How does a small protein grip a surface where a helix bearing polar and charged side chains lies beside a strand bearing greasy ones? Polar groups need new partners when they shed water, while nonpolar groups need a close fit. That is the problem a nanobody faces at this site on S-adenosylmethionine decarboxylase proenzyme from a Bdellovibrionales bacterium.

The target: MNLDPDMSPESEEFEHLLGLHTIVEYIGAEREVIAHASALEPILLEAVRVCGATYIDHRVNQFVPYGASGVVLIAESHISFHSWPEHCYMAMDLFTCNLSMDASGAVQYVADRIGAERFESRVLKRGF

The starting nanobody: QVQLVESGGGLVQAGGSLRLSCAASGFTGNVWRMEWYRQAPGKEREGVASITGYGHGTRYADSVKGRFTISRDNAKNTVYLQMNSLKPEDTAVYYCNVNVYYLDIGNKGYWGQGTQVTVSA

The predicted pose of the binder on its target:
């Protein structure tokens, strides 16, 4: 089942469109940056400000010997991430119930700060 | 429509300087990456320098490090290449490449028409 709605008129409509979920693949990222929770934490916290979200709390975890994952809670839902320094890769997602919020600045900001060579993103519409 | 306007090329003597500009317009996304490439006669196009939207990611070809500087003005969506200590081997057509990020489409790249740089001995 495709969770990303088809562009056909019938498949694009939700009776209740409740959220936008941005899924991001960061590729060719700098190993030294994405290896350490201490480097990633300030980057993700600033991404909250860049997209205009309201910070609530966060938790990050440092993997041994390297790599990190974490979640930032925002009033609009969350940002989460998981890095694989051994693949120069980081996964990130941003979920928001504020349908007017534009995640594009935050996605680009993170790409810049972790030194990604490229990145890909998709937006999933959430609702019923 | 997306438009790229390149300028600043020309003829200069070895040891001289030139500054290239490329202004990008006609898009609604964010300019994520701006790059300069060059192609000398009979050679393949090669990357020269690149810069990201927030300026944290600058990269240079080994052959131009220390001599060329890339910069950008985000208010004008314009990228610059300051070329100092020019050598005859820098003679090439220089191309601007602009990568625009669109949230639900991804990245789209656009090429300029090129500007000639000729460095005489």
């Amino acid at each position: 089942m495709n969770l990303d709605p088809d562009m056909s008129p019938e498949s694009e409509e939700f009776e209740h469109l409740l959220g936008l979920h941005t899924i991001v693949e960061y590729i060719g990222a700098e190993r030294e940056v994405i290896a350490h929770a201490s480097a990633l934490e300030p980057i993700l916290l600033e991404a909250v400000r860049v997209c205009g979200a309201t910070y609530i709390d966060h938790r990050v975890n440092q993997f041994v010997p390297y790599g990190a994952s974490g979640v930032v809670l925002i009033a609009e839902s969350h940002i989460s991430f998981h890095s694989w320094p051994e693949h120069c890769y980081m996964a990130m997602d941003l979920f928001t119930c504020n349908l007017s919020m534009d995640a594009s600045g935050a996605v680009q900001y993170v790409a810049d700060r972790i030194g990604a060579e490229r990145f890909e993103s998709r937006v999933l519409k959430r609702g019923f | 429509q997306v438009q790229l306007v390149e300028s600043g090329g020309g003829l200069v003597q070895a040891g001289g300087s030139l500054r290239l500009s490329c202004a990008a317009s006609g898009f609604t996304g964010n300019v994520w990456r701006m790059e300069w490439y060059r192609q000398a006669p009979g050679k393949e196009r090669e990357g020269v320098a690149s810069i990201t939207g927030y300026g944290h990611g600058t990269r240079y070809a080994d052959s131009v490090k220390g001599r060329f500087t890339i910069s950008r003005d985000n208010a004008k969506n314009t990228v610059y290449l300051q070329m100092n200590s020019l050598k005859p081997e820098d003679t090439a057509v220089y191309y601007c490449n602009v990568n625009v990020y669109y949230l639900d489409i991804g990245n789209k790249g656009y090429w300029g028409q090129g500007t000639q740089v000729t460095v005489s001995a």

All structures and binding effects here are computed, and it would take experiments to confirm them. Numbering runs sequentially along each chain, with no antibody scheme.

Of the nanobody's three binding loops, CDR1 and CDR2 mainly meet the helix, while CDR3 reaches the strand. Each step edits the incumbent, the best design so far, and is compared with it.

What happens on changing asparagine 30 to glycine, tyrosine 54 to arginine and leucine 103 to phenylalanine, in CDR1, CDR2 and CDR3 respectively?

Prediction: The effect is strongly negative. In the incumbent, Asn30 hydrogen-bonds to target Ser104, Tyr54 lies against the target helix, and Leu103 touches target Ala103, Ser104 and Val123. The variant cannot be placed reliably, and no single edit can be blamed.

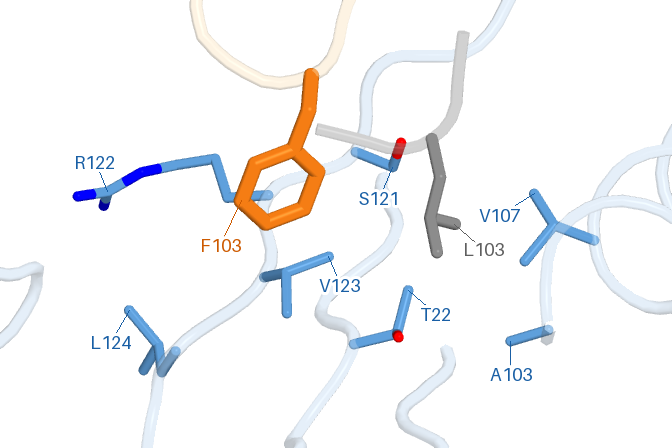
Leucine 103 to phenylalanine is overlaid on the earlier pose near target Thr22, Ala103 and Val123, with the old side chain gray, the new one orange and target residues blue. Each close-up shows one of several predicted models, with close polar atoms joined by dashes; the text follows the consensus of the predictions, so the two can differ.

What about asparagine 30 to histidine, with leucine 103 to arginine and asparagine 107 to aspartate in CDR3?

Prediction: This combination has a large negative effect. Binder Asn107 normally hydrogen-bonds to the backbone of target Phe119. New charges there and beside target Val123 may be hard to accommodate, though no dependable pose emerges to show it.

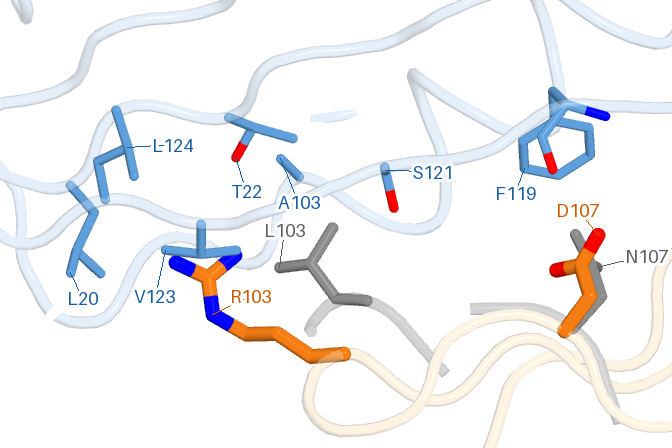
Leucine 103 to arginine and asparagine 107 to aspartate are overlaid on the earlier pose near target Phe119 and Val123.

How do threonine 52 to serine in CDR2, and tyrosine 101 to aspartate and leucine 103 to isoleucine in CDR3, fare together?

Prediction: Their effect is sharply negative. Binder Thr52 hydrogen-bonds to target Asp112, and binder Tyr101 rests against target Ser104, Val107, Phe119 and Ser121. Trading that ring for a short acid is a plausible cause, but the edits are entangled and the new contacts uncertain.

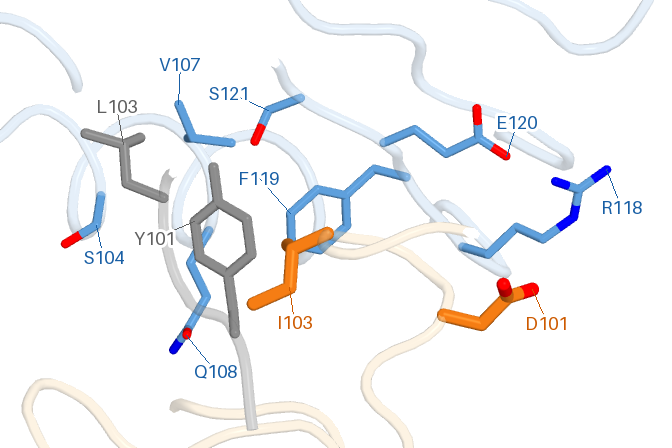
Leucine 103 to isoleucine and tyrosine 101 to aspartate are overlaid on the earlier pose near target Val107, Phe119 and Ser121.

What does leucine 103 to phenylalanine do alone?

Prediction: A strongly negative effect leaves the starting design in place. The leucine fits against target Ala103, Ser104 and Val123, and its backbone hydrogen-bonds to target Ser121. Phenylalanine yields no trustworthy pose, perhaps because the loop in this design cannot seat a bigger, stiffer side chain.

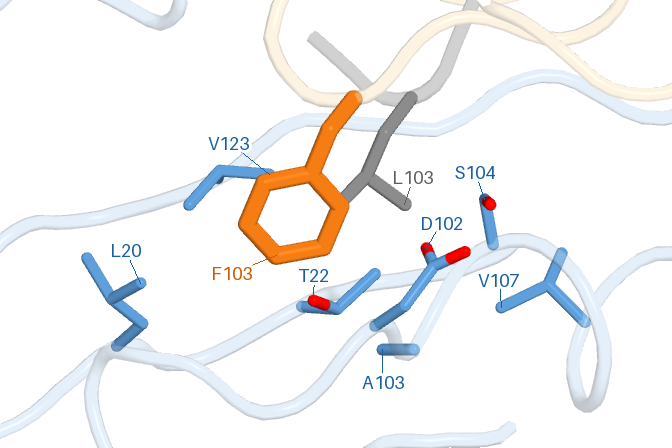
Leucine 103 to phenylalanine appears beside target Thr22, Ala103, Ser104 and Val123.

What follows from glycine 53 to lysine in CDR2?

Prediction: The effect is positive, and this variant becomes the incumbent. Both residues only graze target Gln108 and Asp112, so direct contacts do not explain the gain. Elsewhere, binder Asn30 gains packing against target Gln108 and binder Asn107 against target Phe119, while binder Leu103 loses its packing with target Ala103. Replacing a flexible glycine may subtly reseat the loops.

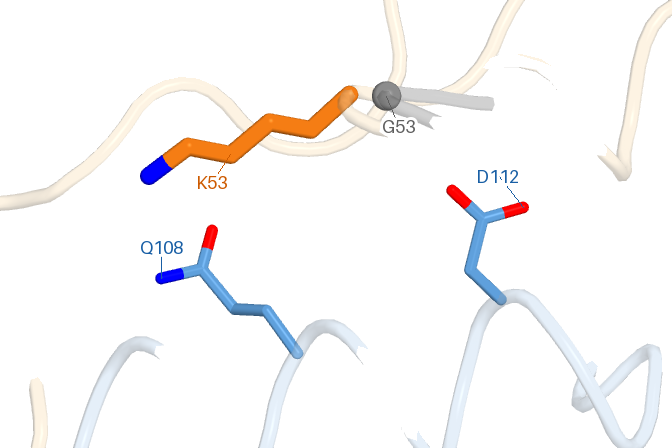
Glycine 53 to lysine is shown with target Gln108 and Asp112.

With Lys53 in the binder, how does leucine 103 to phenylalanine fare?

Prediction: Its effect is negative, so leucine stays. The ring keeps contact with target Ser104 and Val123 and adds Thr22 and Ala103, but the backbone hydrogen bond to target Ser121 disappears. The wider packing may not repay that loss.

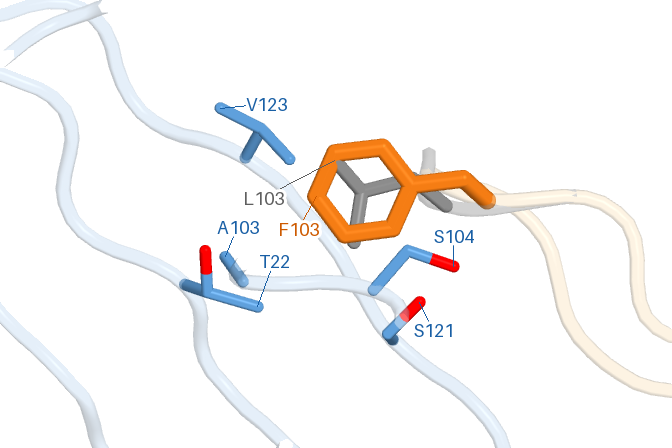
Leucine 103 to phenylalanine is drawn among target Thr22, Ala103, Ser121 and Val123.

What comes of tyrosine 101 to isoleucine in CDR3?

Prediction: The edit has a large negative effect. The tyrosine now spans target Ser104, Val107, Gln108, Phe119 and Ser121, hydrogen-bonding to the last. The variant has no convincing placement, which suggests that a short, branched side chain cannot bridge helix and strand as the ring does.

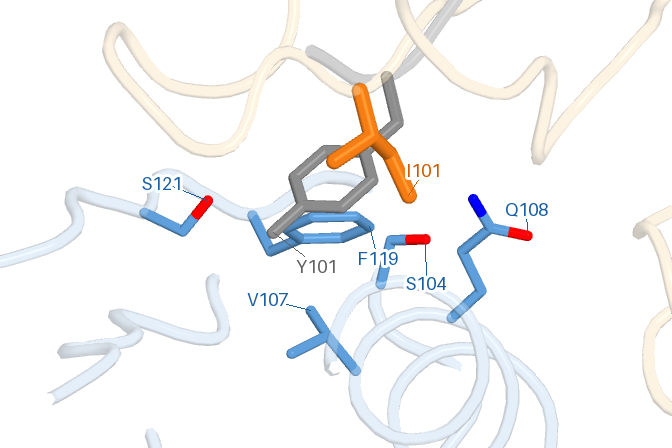
Tyrosine 101 to isoleucine appears with target Val107, Gln108, Phe119 and Ser121.

And asparagine 107 to tyrosine, further along CDR3?

Prediction: Here the effect is negative, and the edit is dropped. Tyrosine preserves the packing and hydrogen bond with target Phe119 and also reaches target Arg118, while binder Trp32 gains contact with target Asp112. These added contacts leave the setback unexplained.

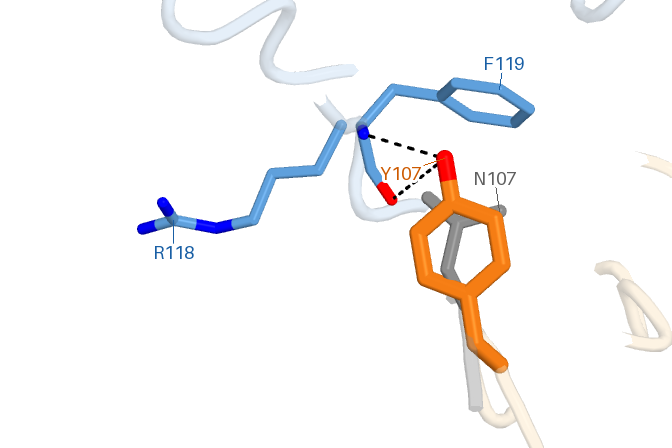
Asparagine 107 to tyrosine is shown beside target Arg118 and Phe119.

How does the design respond to isoleucine 105 to valine in CDR3?

Prediction: The effect is roughly neutral, and the incumbent stands. Isoleucine only brushes target Leu3, Glu120 and Ser121, and valine brushes just Ser121. Trimming a carbon from such a loosely engaged side chain seems to matter little.

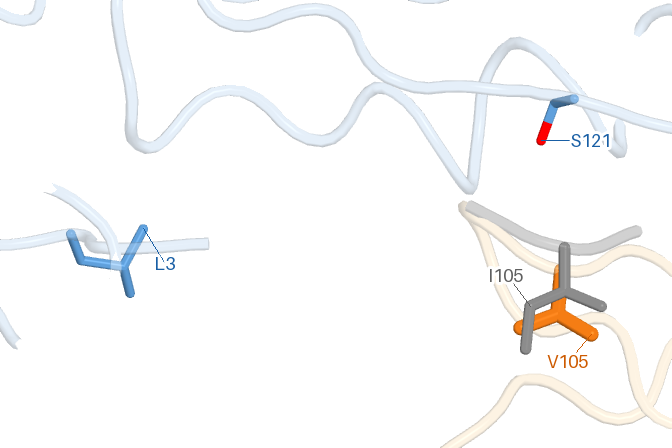
Isoleucine 105 to valine is drawn with target Leu3 and Ser121.

What if tyrosine 54 to histidine joins two CDR3 edits, tyrosine 101 to phenylalanine and lysine 108 to tyrosine?

Prediction: Together they have a strongly negative effect. Both original tyrosines lie against the target, whereas binder Lys108 has no lasting contact. Without a reliable pose for the variant, the cause could be either altered ring, the new bulk at binder position 108, or a mixture.

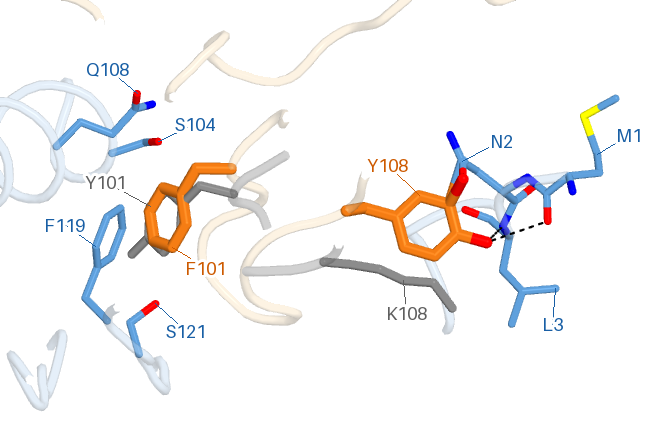
Tyrosine 101 to phenylalanine and lysine 108 to tyrosine appear with target Met1, Asn2, Leu3, Phe119 and Ser121.

What does isoleucine 105 to serine do?

Prediction: A positive effect makes this the incumbent, now carrying Lys53 and Ser105. In place of isoleucine's glancing contacts, the serine's backbone hydrogen-bonds to the backbone of target Ser121. Since valine changes little, a small, polar, unbranched residue may be what lets the main chain approach the strand.

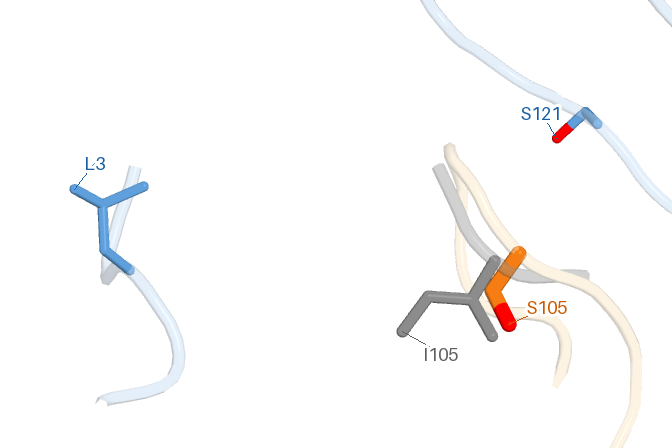
Isoleucine 105 to serine is shown near target Leu3 and Ser121.

How about tyrosine 54 to lysine in CDR2?

Prediction: The effect is negative by a wide margin. The tyrosine covers target Gln108, Tyr109 and Asp112, with its backbone hydrogen-bonded to that aspartate. Lysine could in principle pair with the acid, yet no credible pose results. The helix appears to suit a broad ring better than a flexible cation.

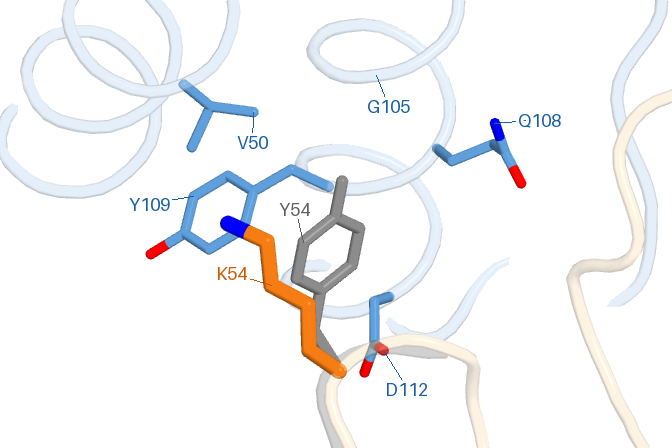
Tyrosine 54 to lysine is overlaid on the earlier pose near target Gln108, Tyr109 and Asp112.

What happens with tyrosine 101 to leucine?

Prediction: As with isoleucine, the effect is strongly negative. The tyrosine reaches from target Val107 and Gln108 across to Phe119 and Ser121, while leucine's contacts cannot be established. Being hydrophobic is apparently not enough here.

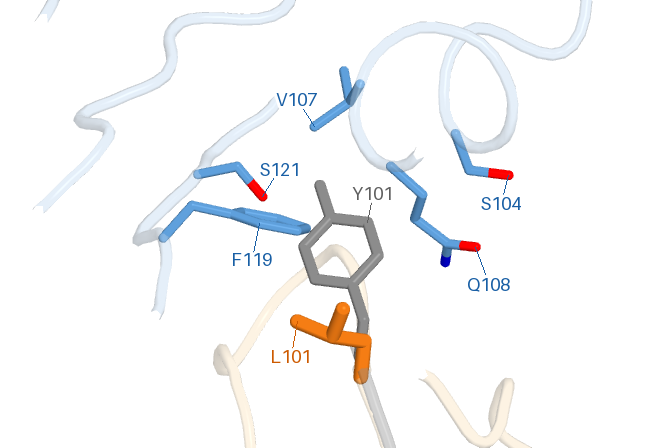
Tyrosine 101 to leucine is drawn among target Ser104, Val107, Phe119 and Ser121.

What does asparagine 107 to aspartate do by itself?

Prediction: This small edit has a large negative effect. Asparagine's amide can donate a hydrogen bond to the backbone of target Phe119. Aspartate has nearly the same shape but is charged and lacks that donor, which may be why the variant finds no settled placement.

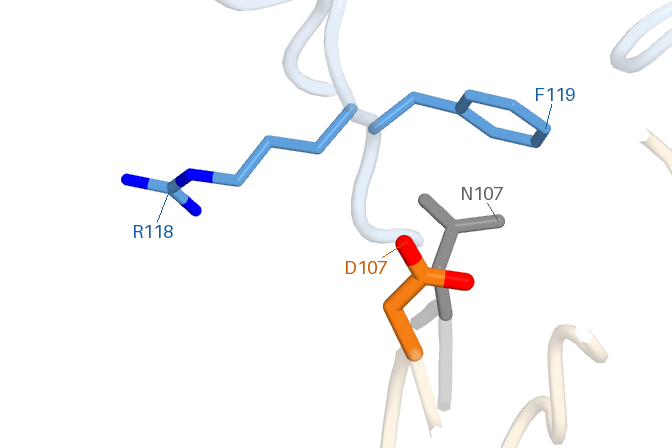
Asparagine 107 to aspartate is overlaid on the earlier pose beside target Arg118 and Phe119.

And tyrosine 101 to phenylalanine on its own?

Prediction: The effect is about neutral, so tyrosine remains. Phenylalanine keeps the packing with target Val107, Gln108 and Phe119 but gives up target Ser104 and Ser121, and binder Arg33 loses its hydrogen bond to the backbone of target Ala116. Set beside leucine and isoleucine, this suggests that the ring matters far more than its hydroxyl.

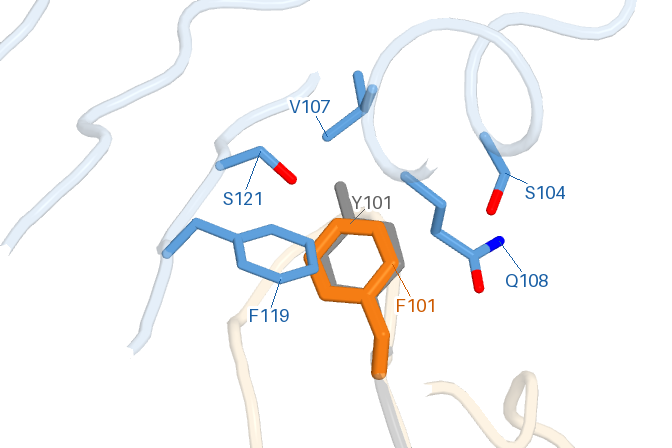
Tyrosine 101 to phenylalanine appears with target Val107, Gln108, Phe119 and Ser121.

With Lys53 and Ser105 both in the binder, what does leucine 103 to phenylalanine do?

Prediction: This time the effect is essentially neutral, and the incumbent holds. The ring again adds target Thr22 and Ala103. Binder Lys53 gains a hydrogen bond to target Gln108, while binder Tyr101 loses packing with target Ser104 and Ser121. This incumbent's leucine has no backbone bond to target Ser121 to forfeit, which may make the swap cheaper.

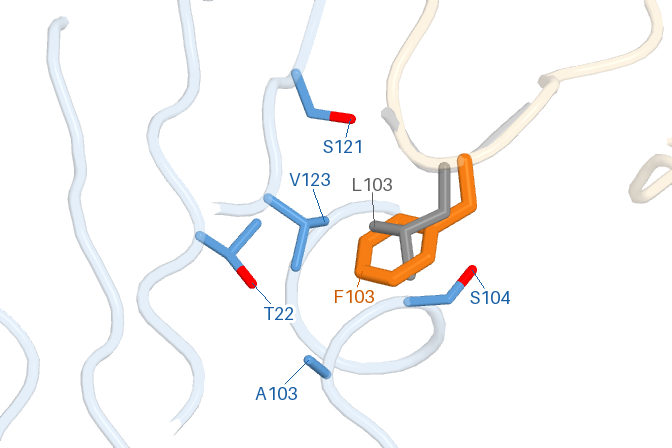
Leucine 103 to phenylalanine is shown with target Thr22, Ala103, Ser104, Ser121 and Val123.

What comes of asparagine 30 to aspartate in CDR1, with leucine 103 to phenylalanine and aspartate 104 to glutamine in CDR3?

Prediction: The combined effect is positive, and all three edits are kept. Binder Asp30 retains asparagine's packing against target Gln108 and adds hydrogen bonds to target Ser104 and Gln108. Binder Phe103 extends leucine's reach to target Thr22 and Ala103.

There are losses too. Binder Asp104 hydrogen-bonds to the backbone of target Val123, but the glutamine only skims target Val123 and Asp6, and binder Ser105 loses its bond to target Ser121. The new helix bonds may tip the balance, though no edit can take the credit alone.

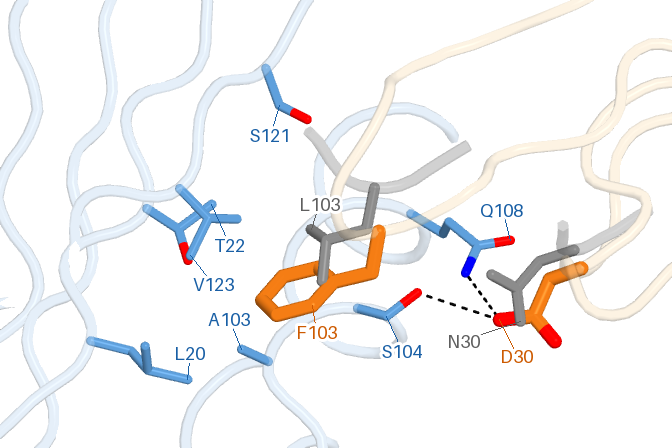
Leucine 103 to phenylalanine and asparagine 30 to aspartate appear with target Thr22, Ala103, Ser104, Gln108 and Val123.

That design is the best overall, differing from the start at Asp30, Lys53, Phe103, Gln104 and Ser105. It is predicted to be far better than the starting nanobody, with moderate confidence in the modelled interface.

The final nanobody: QVQLVESGGGLVQAGGSLRLSCAASGFTGDVWRMEWYRQAPGKEREGVASITKYGHGTRYADSVKGRFTISRDNAKNTVYLQMNSLKPEDTAVYYCNVNVYYFQSGNKGYWGQGTQVTVSA

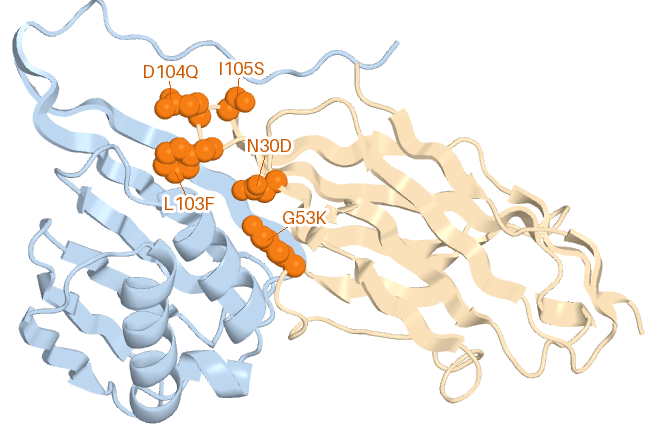
The whole final complex shows the target in pale blue and the binder in pale orange, with side chains that differ from the start as orange spheres.

So what does this target want? Along the helix, the predictions favor a CDR2 that surrounds target Asp112 with hydrogen bonds, from binder Thr52 and the backbone of residues 54 to 57, with tyrosine at 54. Between helix and strand, they favor an aromatic ring at binder position 101, which shares target Phe119 with binder Trp32. The target's backbone takes hydrogen bonds from binder Arg33 and Asn107, where the neutral amide fares best of those tried.

They also favor lysine over glycine at binder position 53 and serine over isoleucine at 105. The binder's Asp30, Phe103 and Gln104 are supported only as a set, since that phenylalanine alone ranges from very costly to neutral depending on the rest of the design. The binder choices predicted to be worth avoiding are leucine or isoleucine at 101, lysine at 54, and aspartate or tyrosine at 107.